Engineer: Which surface of the target does the binder cover?

Analyst: The target is a fungal profilin, and the binder lies across a patch where a helix and a loop meet several strands. It offers hydrophobic side chains, exposed backbone and a few lysines. All structures and outcomes here are computed, and none has been checked by experiment.

Engineer: This is the target sequence: MSWQAYVDNNLVGTGKISKAAILGLQGGVWAASSGYTISPEEQKALTAGYVNSDGVQANGVRLGGQKFFCLQANKESIYGKKGGDGVVTAKCIQCILVGEYAAPTQPGEATKVVEGLADYLRGVGY

And this is the starting minibinder, 64 residues long, with two helices facing the target: SELAEMQLGVSQTYQALKRTIMRMKASGILSPEEAERHAKRLEDASQELWEKLNRRREEEEAAQ

This is the structural model for those sequences.
Amino acid sequence: MSWQAYVDNNLVGTGKISKAAILGLQGGVWAASSGYTISPEEQKALTAGYVNSDGVQANGVRLGGQKFFCLQANKESIYGKKGGDGVVTAKCIQCILVGEYAAPTQPGEATKVVEGLADYLRGVGY
Amino acid sequence: SELAEMQLGVSQTYQALKRTIMRMKASGILSPEEAERHAKRLEDASQELWEKLNRRREEEEAAQ
């Protein structure tokens, strides 16, 4: 399955994720849903947040030109919230999954989708 | 900057209190429903303060 197929089918296609991307840990967007642009600066800040969360906590989780209040930041997950909308990110072995959700989707629904794909990818070495 | 340090403080305080709420749930002091209600109220208040600081930062940057 291609990286774009993971984004389209396993993330956006669930109906729970409005915008999604897969980012390489060494930089670069492996795949992204239509119109979802994550700048090199945003990619770098997110990757850095997995090493030290101070930046994402102070400056927000910045993705697609949006700033999300950091709800959680640990070695495997960084989550953000902006009103009723939010973002779930999960760090795999070689990549980071990004999934934005919008009201009325509940955060737990989006988390289950993104973390489920992350668990699978980690299990096959990605 | 001072505004960024305040935002960091909001986020760190939020996460510390959320951990305590989850411990109270795990120990049976709060029901799952109570823990969710308190966590949601904490999240909303923290987000509001963080956003207010963020808007002030954007205003100061635009004035430069």

The first trial puts arginine in place of Gln15, a binder residue that only grazes the target's Gln57 and the stretch from Cys70 to Ala73. What happens?

Analyst: Computed binding goes down, so the starting design remains the current lead. The arginine rests on the target's Gln57 and Ala73 and hydrogen-bonds to the Ala73 backbone. These added contacts don't explain the loss.

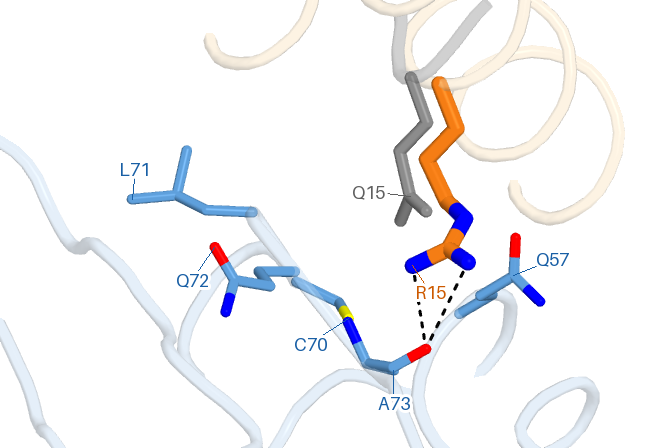
Arginine in place of Gln15 near the target's Gln57 and Ala73, with the old side chain gray, the new one orange and target residues blue. Throughout, dashed lines are the polar contacts of just the one model drawn; the text counts only contacts that most of the models share.

Engineer: What about arginine in place of Ser11, with threonine in place of Asn54? The serine sits against the target's Gln57, and the asparagine brushes its Arg62 and Lys67.

Analyst: Predicted affinity falls sharply, and the binder has no reliable placement. Arginine may be too bulky for the serine's space, though either swap could be responsible.

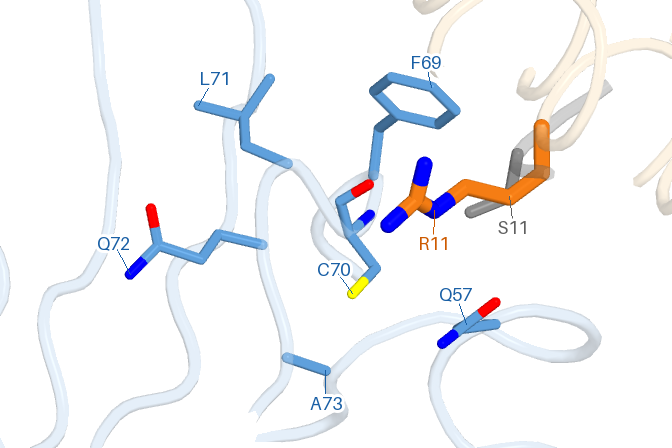
Arginine in place of Ser11, with the target's Gln57, Phe69 and Cys70.

Engineer: Next comes arginine in place of Glu43, with alanine in place of Arg57. The glutamate touches the target's Leu71 and forms a salt bridge with its Lys81, while the old arginine hydrogen-bonds to its Asn59.

Analyst: That scores about level with the current lead and isn't kept. The new arginine still touches Leu71, but the salt bridge and the Asn59 bond are gone. New hydrogen bonds from the binder's Ser11 and Tyr14 to target backbone may compensate.

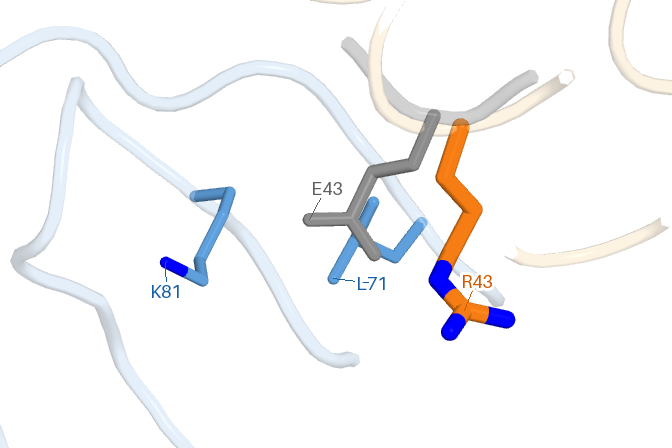
Arginine in place of Glu43, beside the target's Leu71 and Lys81.

Engineer: And isoleucine in place of Leu8, with leucine in place of Glu58? Leu8 lies on the target's Asp54 and Ala58, and the glutamate pairs with its Lys67.

Analyst: Computed binding hardly moves, and the current lead stays. The isoleucine keeps both contacts and adds the target's Gln57, while the Lys67 salt bridge disappears. Gains along the first helix may offset that loss.

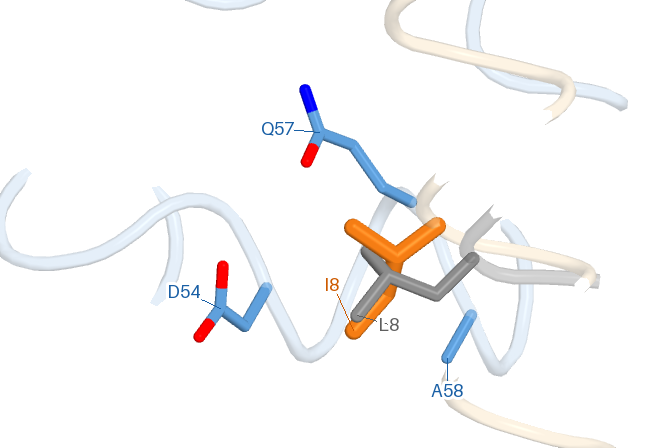
Isoleucine in place of Leu8, with the target's Asp54, Gln57 and Ala58.

Engineer: The binder's Gln7 rests on the target's Ala58. How does glutamate in place of Gln7 fare?

Analyst: It scores far below the current lead. The Ala58 contact survives, but the binder's Gln47 and Trp50 each lose a hydrogen bond to target backbone. Perhaps the added charge is poorly accommodated and shifts how the binder sits.

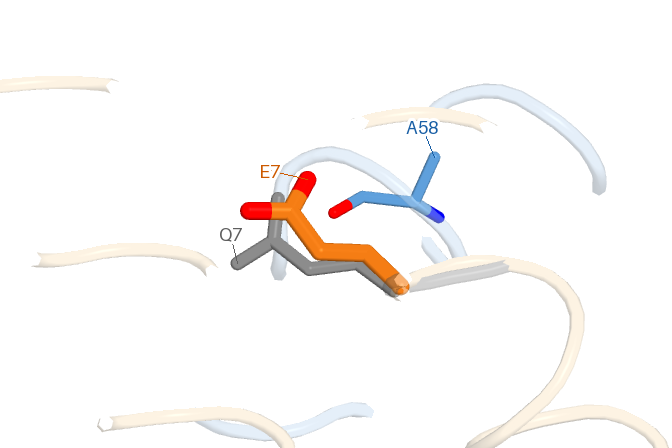
Glutamate in place of Gln7, next to the target's Ala58.

Engineer: What does asparagine in place of Ala4 do? That alanine only just reaches the target's Ala58.

Analyst: Predicted affinity falls. The asparagine merely skims the target's Ala58 and Asn59. Elsewhere the binder gains one hydrogen bond to target backbone and loses another, leaving no clear cause.

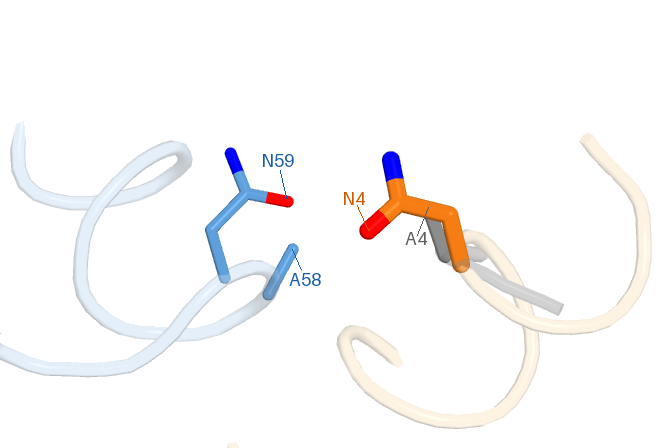
Asparagine in place of Ala4, near the target's Ala58 and Asn59.

Engineer: The next trial has asparagine in place of Gln7, the glutamine that touches the target's Ala58.

Analyst: Computed binding goes down. The shorter amide still meets Ala58, and contacts appear elsewhere, so the contacts don't account for the decline.

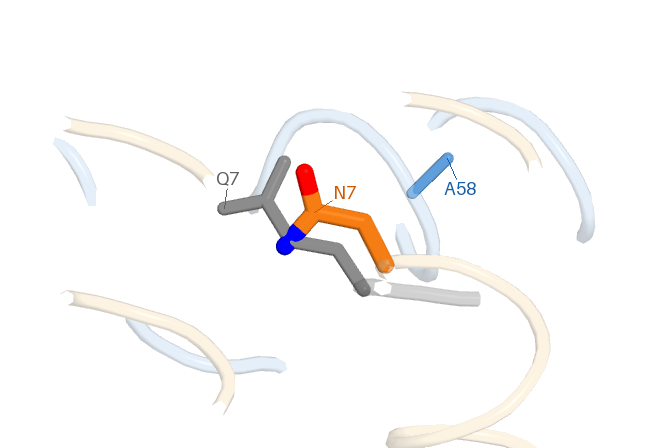
Asparagine in place of Gln7, beside the target's Ala58.

Engineer: What about tyrosine in place of Trp50? The tryptophan covers the target's Asn59, Gly60 and Phe69 and hydrogen-bonds to the backbone of its Gln57 and Ala58.

Analyst: Predicted affinity falls steeply, and no dependable binding position emerges. Tyrosine is aromatic too, but it probably cannot reproduce both the breadth of the indole ring and the position of its hydrogen-bond donor.

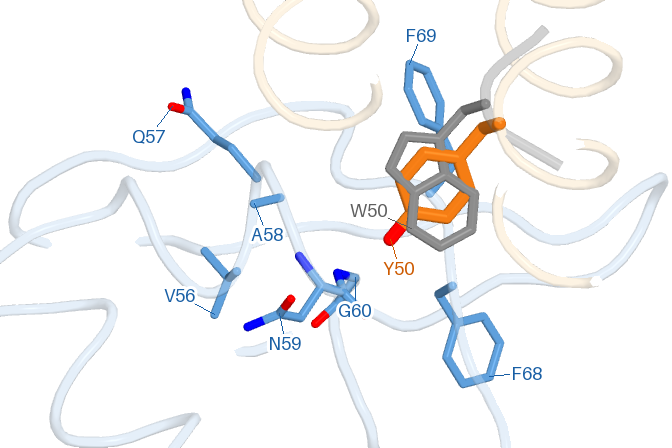
Tyrosine in place of Trp50, with the target's Gln57 through Gly60 and Phe69.

Engineer: Then there is valine in place of Tyr14, with isoleucine in place of Glu43. The tyrosine lies on the target's Phe69 and Leu71, and the glutamate meets its Leu71 and pairs with its Lys81.

Analyst: This scores above the starting design and becomes the current lead, carrying both swaps forward. Valine keeps the tyrosine's partners, and isoleucine lies against Leu71 and Lys81 without a salt bridge. The binder's Val10 now reaches the target's Phe69, its Ser11 bonds to the target's Cys70 backbone, and its Gln15 meets the target's Leu71. Compact hydrophobic side chains probably let the helices settle more snugly on the strands, but this trial can't divide the credit.

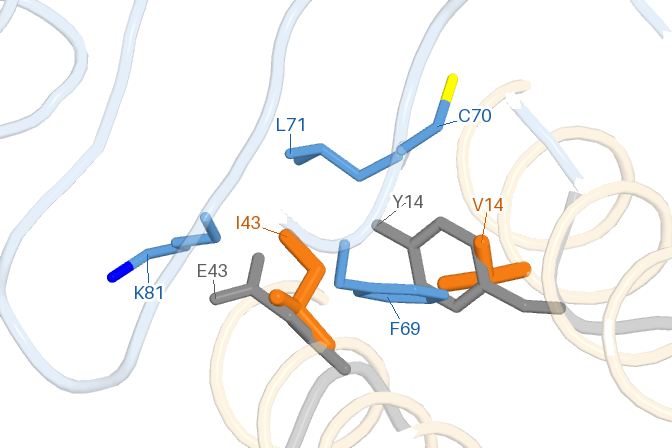
Valine in place of Tyr14 and isoleucine in place of Glu43, with the target's Phe69, Leu71 and Lys81.

Engineer: On that design, what comes of alanine in place of Ser46, which touches the target's Phe69?

Analyst: Predicted affinity is essentially unchanged, and serine stays. Alanine makes the same contact, suggesting that the hydroxyl contributes little.

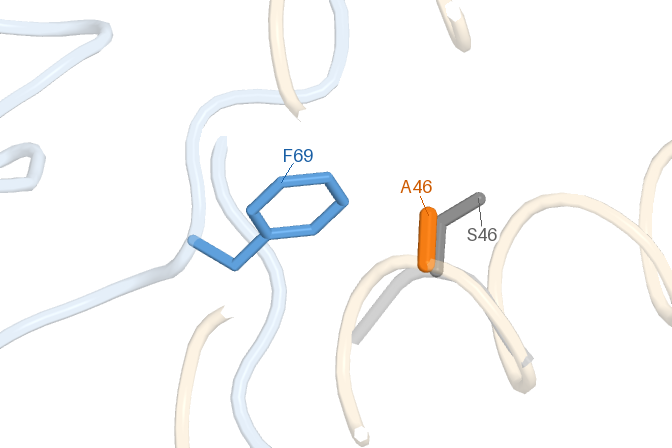
Alanine in place of Ser46, beside the target's Phe69.

Engineer: Now take phenylalanine in place of Ala4, with proline in place of Lys18. The alanine grazes the target's Ala58. In the current lead, the lysine lies on the target's Leu71 and hydrogen-bonds to that residue's backbone and to neighboring Gln72.

Analyst: Computed binding goes down a long way. Phenylalanine settles on Ala58, but proline makes no lasting target contact. Proline also tends to disrupt helices, so it is the likelier culprit, though it isn't tested alone.

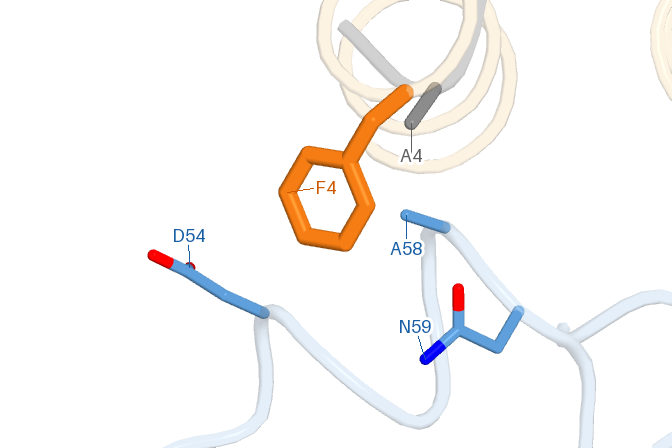
Phenylalanine in place of Ala4, with the target's Asp54, Ala58 and Asn59.

Engineer: How about asparagine in place of Gln7 together with leucine in place of Glu58? The old residues meet the target's Ala58 and Lys67, respectively.

Analyst: The pair scores far below the current lead, with no trustworthy arrangement to inspect. The asparagine is already unfavorable alone in the starting design, and removing a salt bridge may compound that.

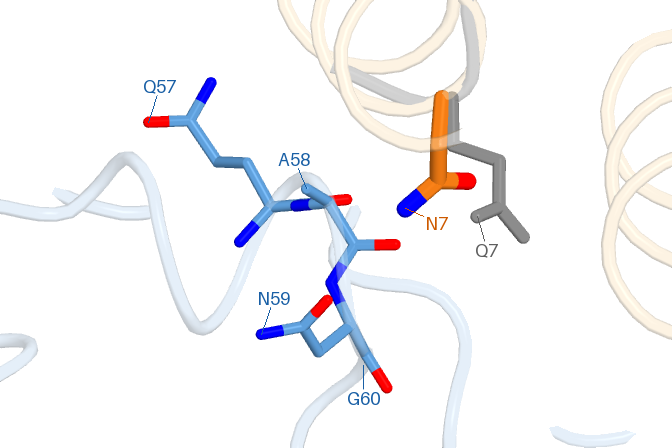
Asparagine in place of Gln7, with the variant laid onto the earlier design's pose near the target's Gln57 through Gly60.

Engineer: The binder's Ser11 touches the target's Gln57 and bonds to its Cys70 backbone. What follows from threonine in place of Ser11?

Analyst: A large fall in predicted affinity. Threonine bonds to the Gln57 backbone instead, and the binder's Gln15 and Lys18 lose contacts around the target's Gln72 and Ala73. One extra methyl group seems enough to crowd this spot, which would also fit the earlier arginine variant.

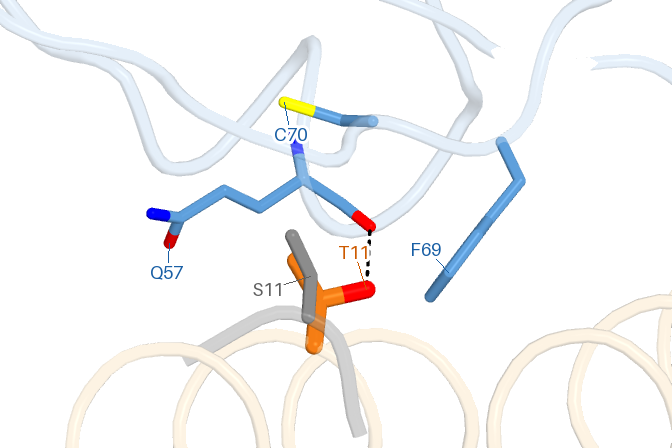
Threonine in place of Ser11, with the target's Gln57, Phe69 and Cys70.

Engineer: And methionine in place of Arg57, the binder residue that hydrogen-bonds to the target's Asn59?

Analyst: Computed binding goes down sharply. Methionine finds no stable partner, the binder's Trp50 loses its hold on the target's Gln57 and Asn59, and the salt bridge to the target's Lys67 breaks. Arginine may steady this region in the current lead, although the neutral trial containing alanine here suggests that its value depends on context.

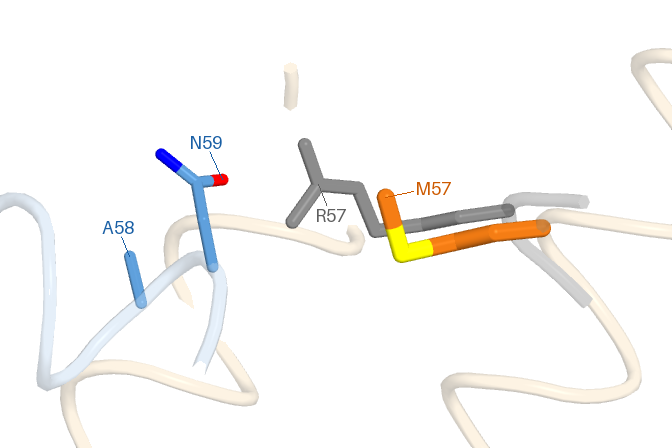
Methionine in place of Arg57, near the target's Ala58 and Asn59.

Engineer: Next is leucine in place of Lys18, with tyrosine in place of Arg57. The lysine bonds to the target's Leu71 and Gln72, and the arginine to its Asn59.

Analyst: That scores below the current lead. Leucine still touches Leu71, but its side chain cannot hydrogen-bond, and tyrosine has no consistent target contact. The missing polar bonds are a plausible cause, with each swap's share unknown.

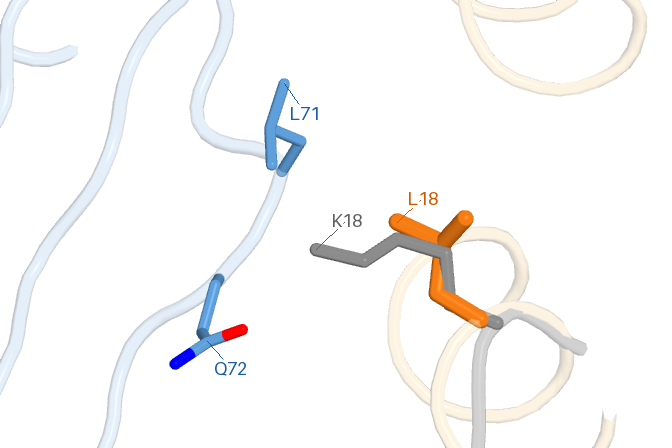
Leucine in place of Lys18, beside the target's Leu71 and Gln72.

Engineer: What about glutamate in place of Arg57, again changing the partner of the target's Asn59?

Analyst: Predicted affinity falls a long way. The new glutamate pairs with the target's Lys67, but the binder's Glu58 loses that same bridge, and its Trp50 loses the same contacts as with methionine. The swap apparently just relocates a salt bridge while unsettling the tryptophan.

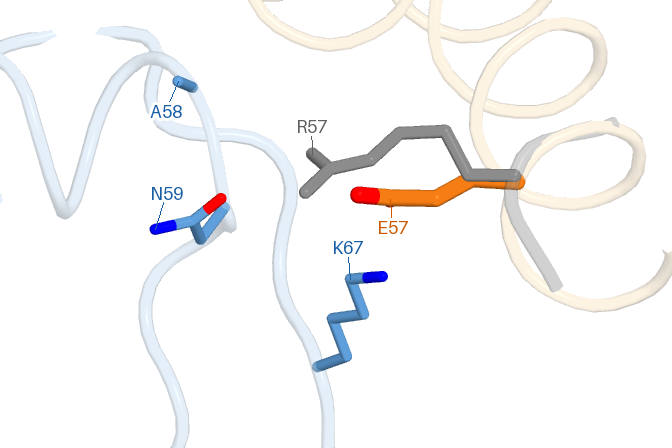
Glutamate in place of Arg57, with the target's Ala58, Asn59 and Lys67.

Engineer: Then comes tyrosine in place of Gln7, with proline in place of Leu8. The glutamine rests on the target's Ala58, and the leucine on its Asp54 and Gln57.

Analyst: Computed binding goes down heavily. Tyrosine keeps the Ala58 contact, while proline touches Gln57 and Ala58 but not Asp54. The binder's Trp50 and Asn54 also lose hydrogen bonds to the target. Proline may distort the first helix, though tyrosine could contribute too.

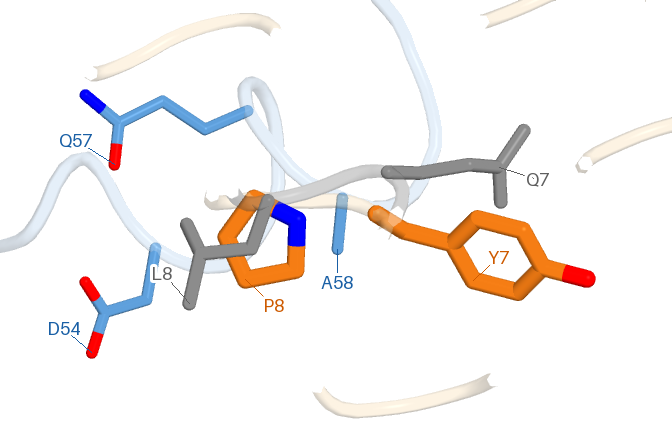
Proline in place of Leu8 and tyrosine in place of Gln7, with the target's Asp54, Gln57 and Ala58.

Engineer: What happens with tyrosine in place of Val14? The valine lies on the target's Phe69 and Leu71, and the swap restores the starting residue.

Analyst: It scores far below the current lead. Tyrosine keeps both contacts and adds a bond to the Leu71 backbone, yet the binder's Leu8 and Val10 lose their packing. The large ring probably props the helix away from the target. This isolates valine as important alongside the binder's Ile43, which doesn't deliver the earlier gain alone.

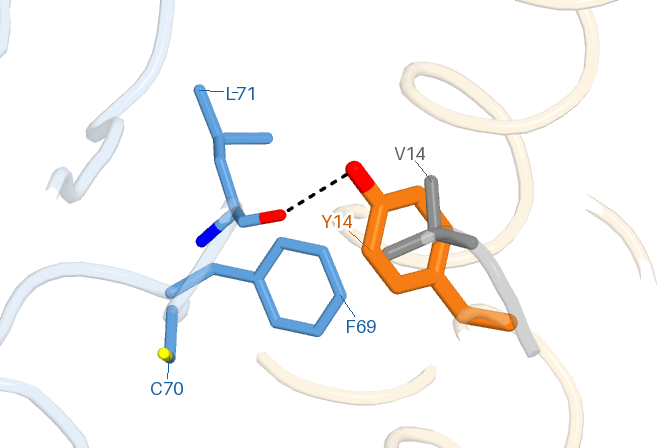
Tyrosine in place of Val14, with the target's Phe69, Cys70 and Leu71.

Engineer: And glutamate in place of Gln47? The glutamine touches the target's Phe69 and Lys82 and bonds to its Gly83 backbone.

Analyst: Predicted affinity rises, making this the current lead. Glutamate preserves those contacts and adds packing and a salt bridge with the target's Lys81, which now also pairs with the binder's Asp44. The likely advantage is a nearly unchanged shape carrying negative charge beside a lysine.

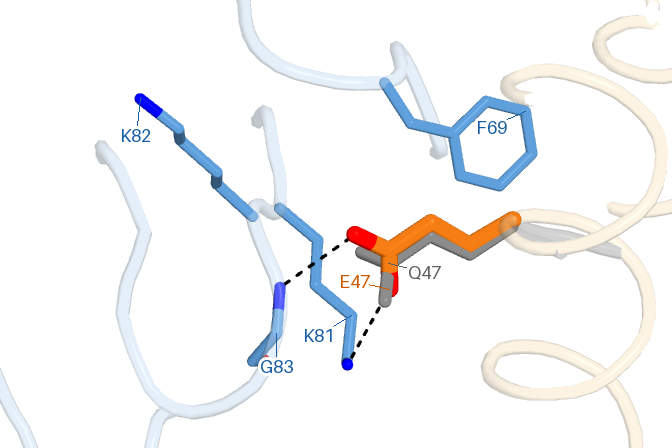
Glutamate in place of Gln47, with the target's Phe69, Lys81, Lys82 and Gly83.

Engineer: Which design comes out best overall?

Analyst: That one, which scores far above the start and has a confidently predicted interface. It carries valine in place of Tyr14, isoleucine in place of Glu43 and glutamate in place of Gln47.

Its sequence is: SELAEMQLGVSQTVQALKRTIMRMKASGILSPEEAERHAKRLIDASEELWEKLNRRREEEEAAQ

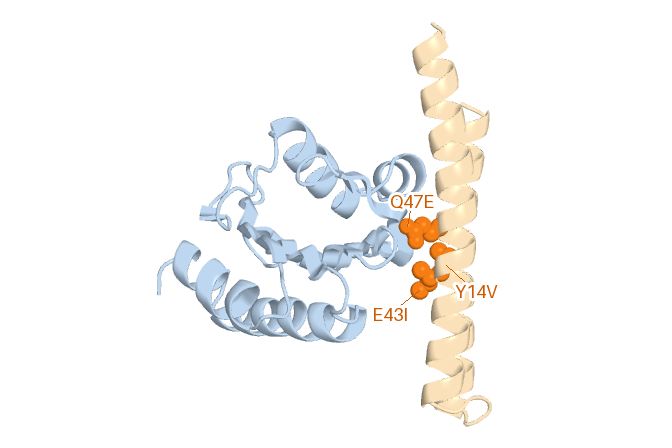
The whole final complex, with the target pale blue, the binder pale orange and side chains that differ from the start as orange spheres.

Engineer: So what does this target want from a binder?

Analyst: The predictions favor compact hydrophobic side chains over the target's Phe69 and Leu71, supplied by the binder's Val10, Val14 and Ile43. They favor tryptophan at binder position 50, spanning the target's Gln57 to Gly60 and Phe69, and acidic residues at binder positions 44 and 47 beside the target's Lys81. Binder position 11 does best with a small serine that reaches target backbone, while position 46 accepts serine or alanine.

Around that core, the predictions favor keeping the binder's Gln7 and the hydrogen bonds of its Lys18 and Arg57. They argue against bulk at binder positions 11 and 14, negative charge at 7 and 57, and probably proline in the first helix. A new contact seems most useful when it leaves the rest of the interface in place.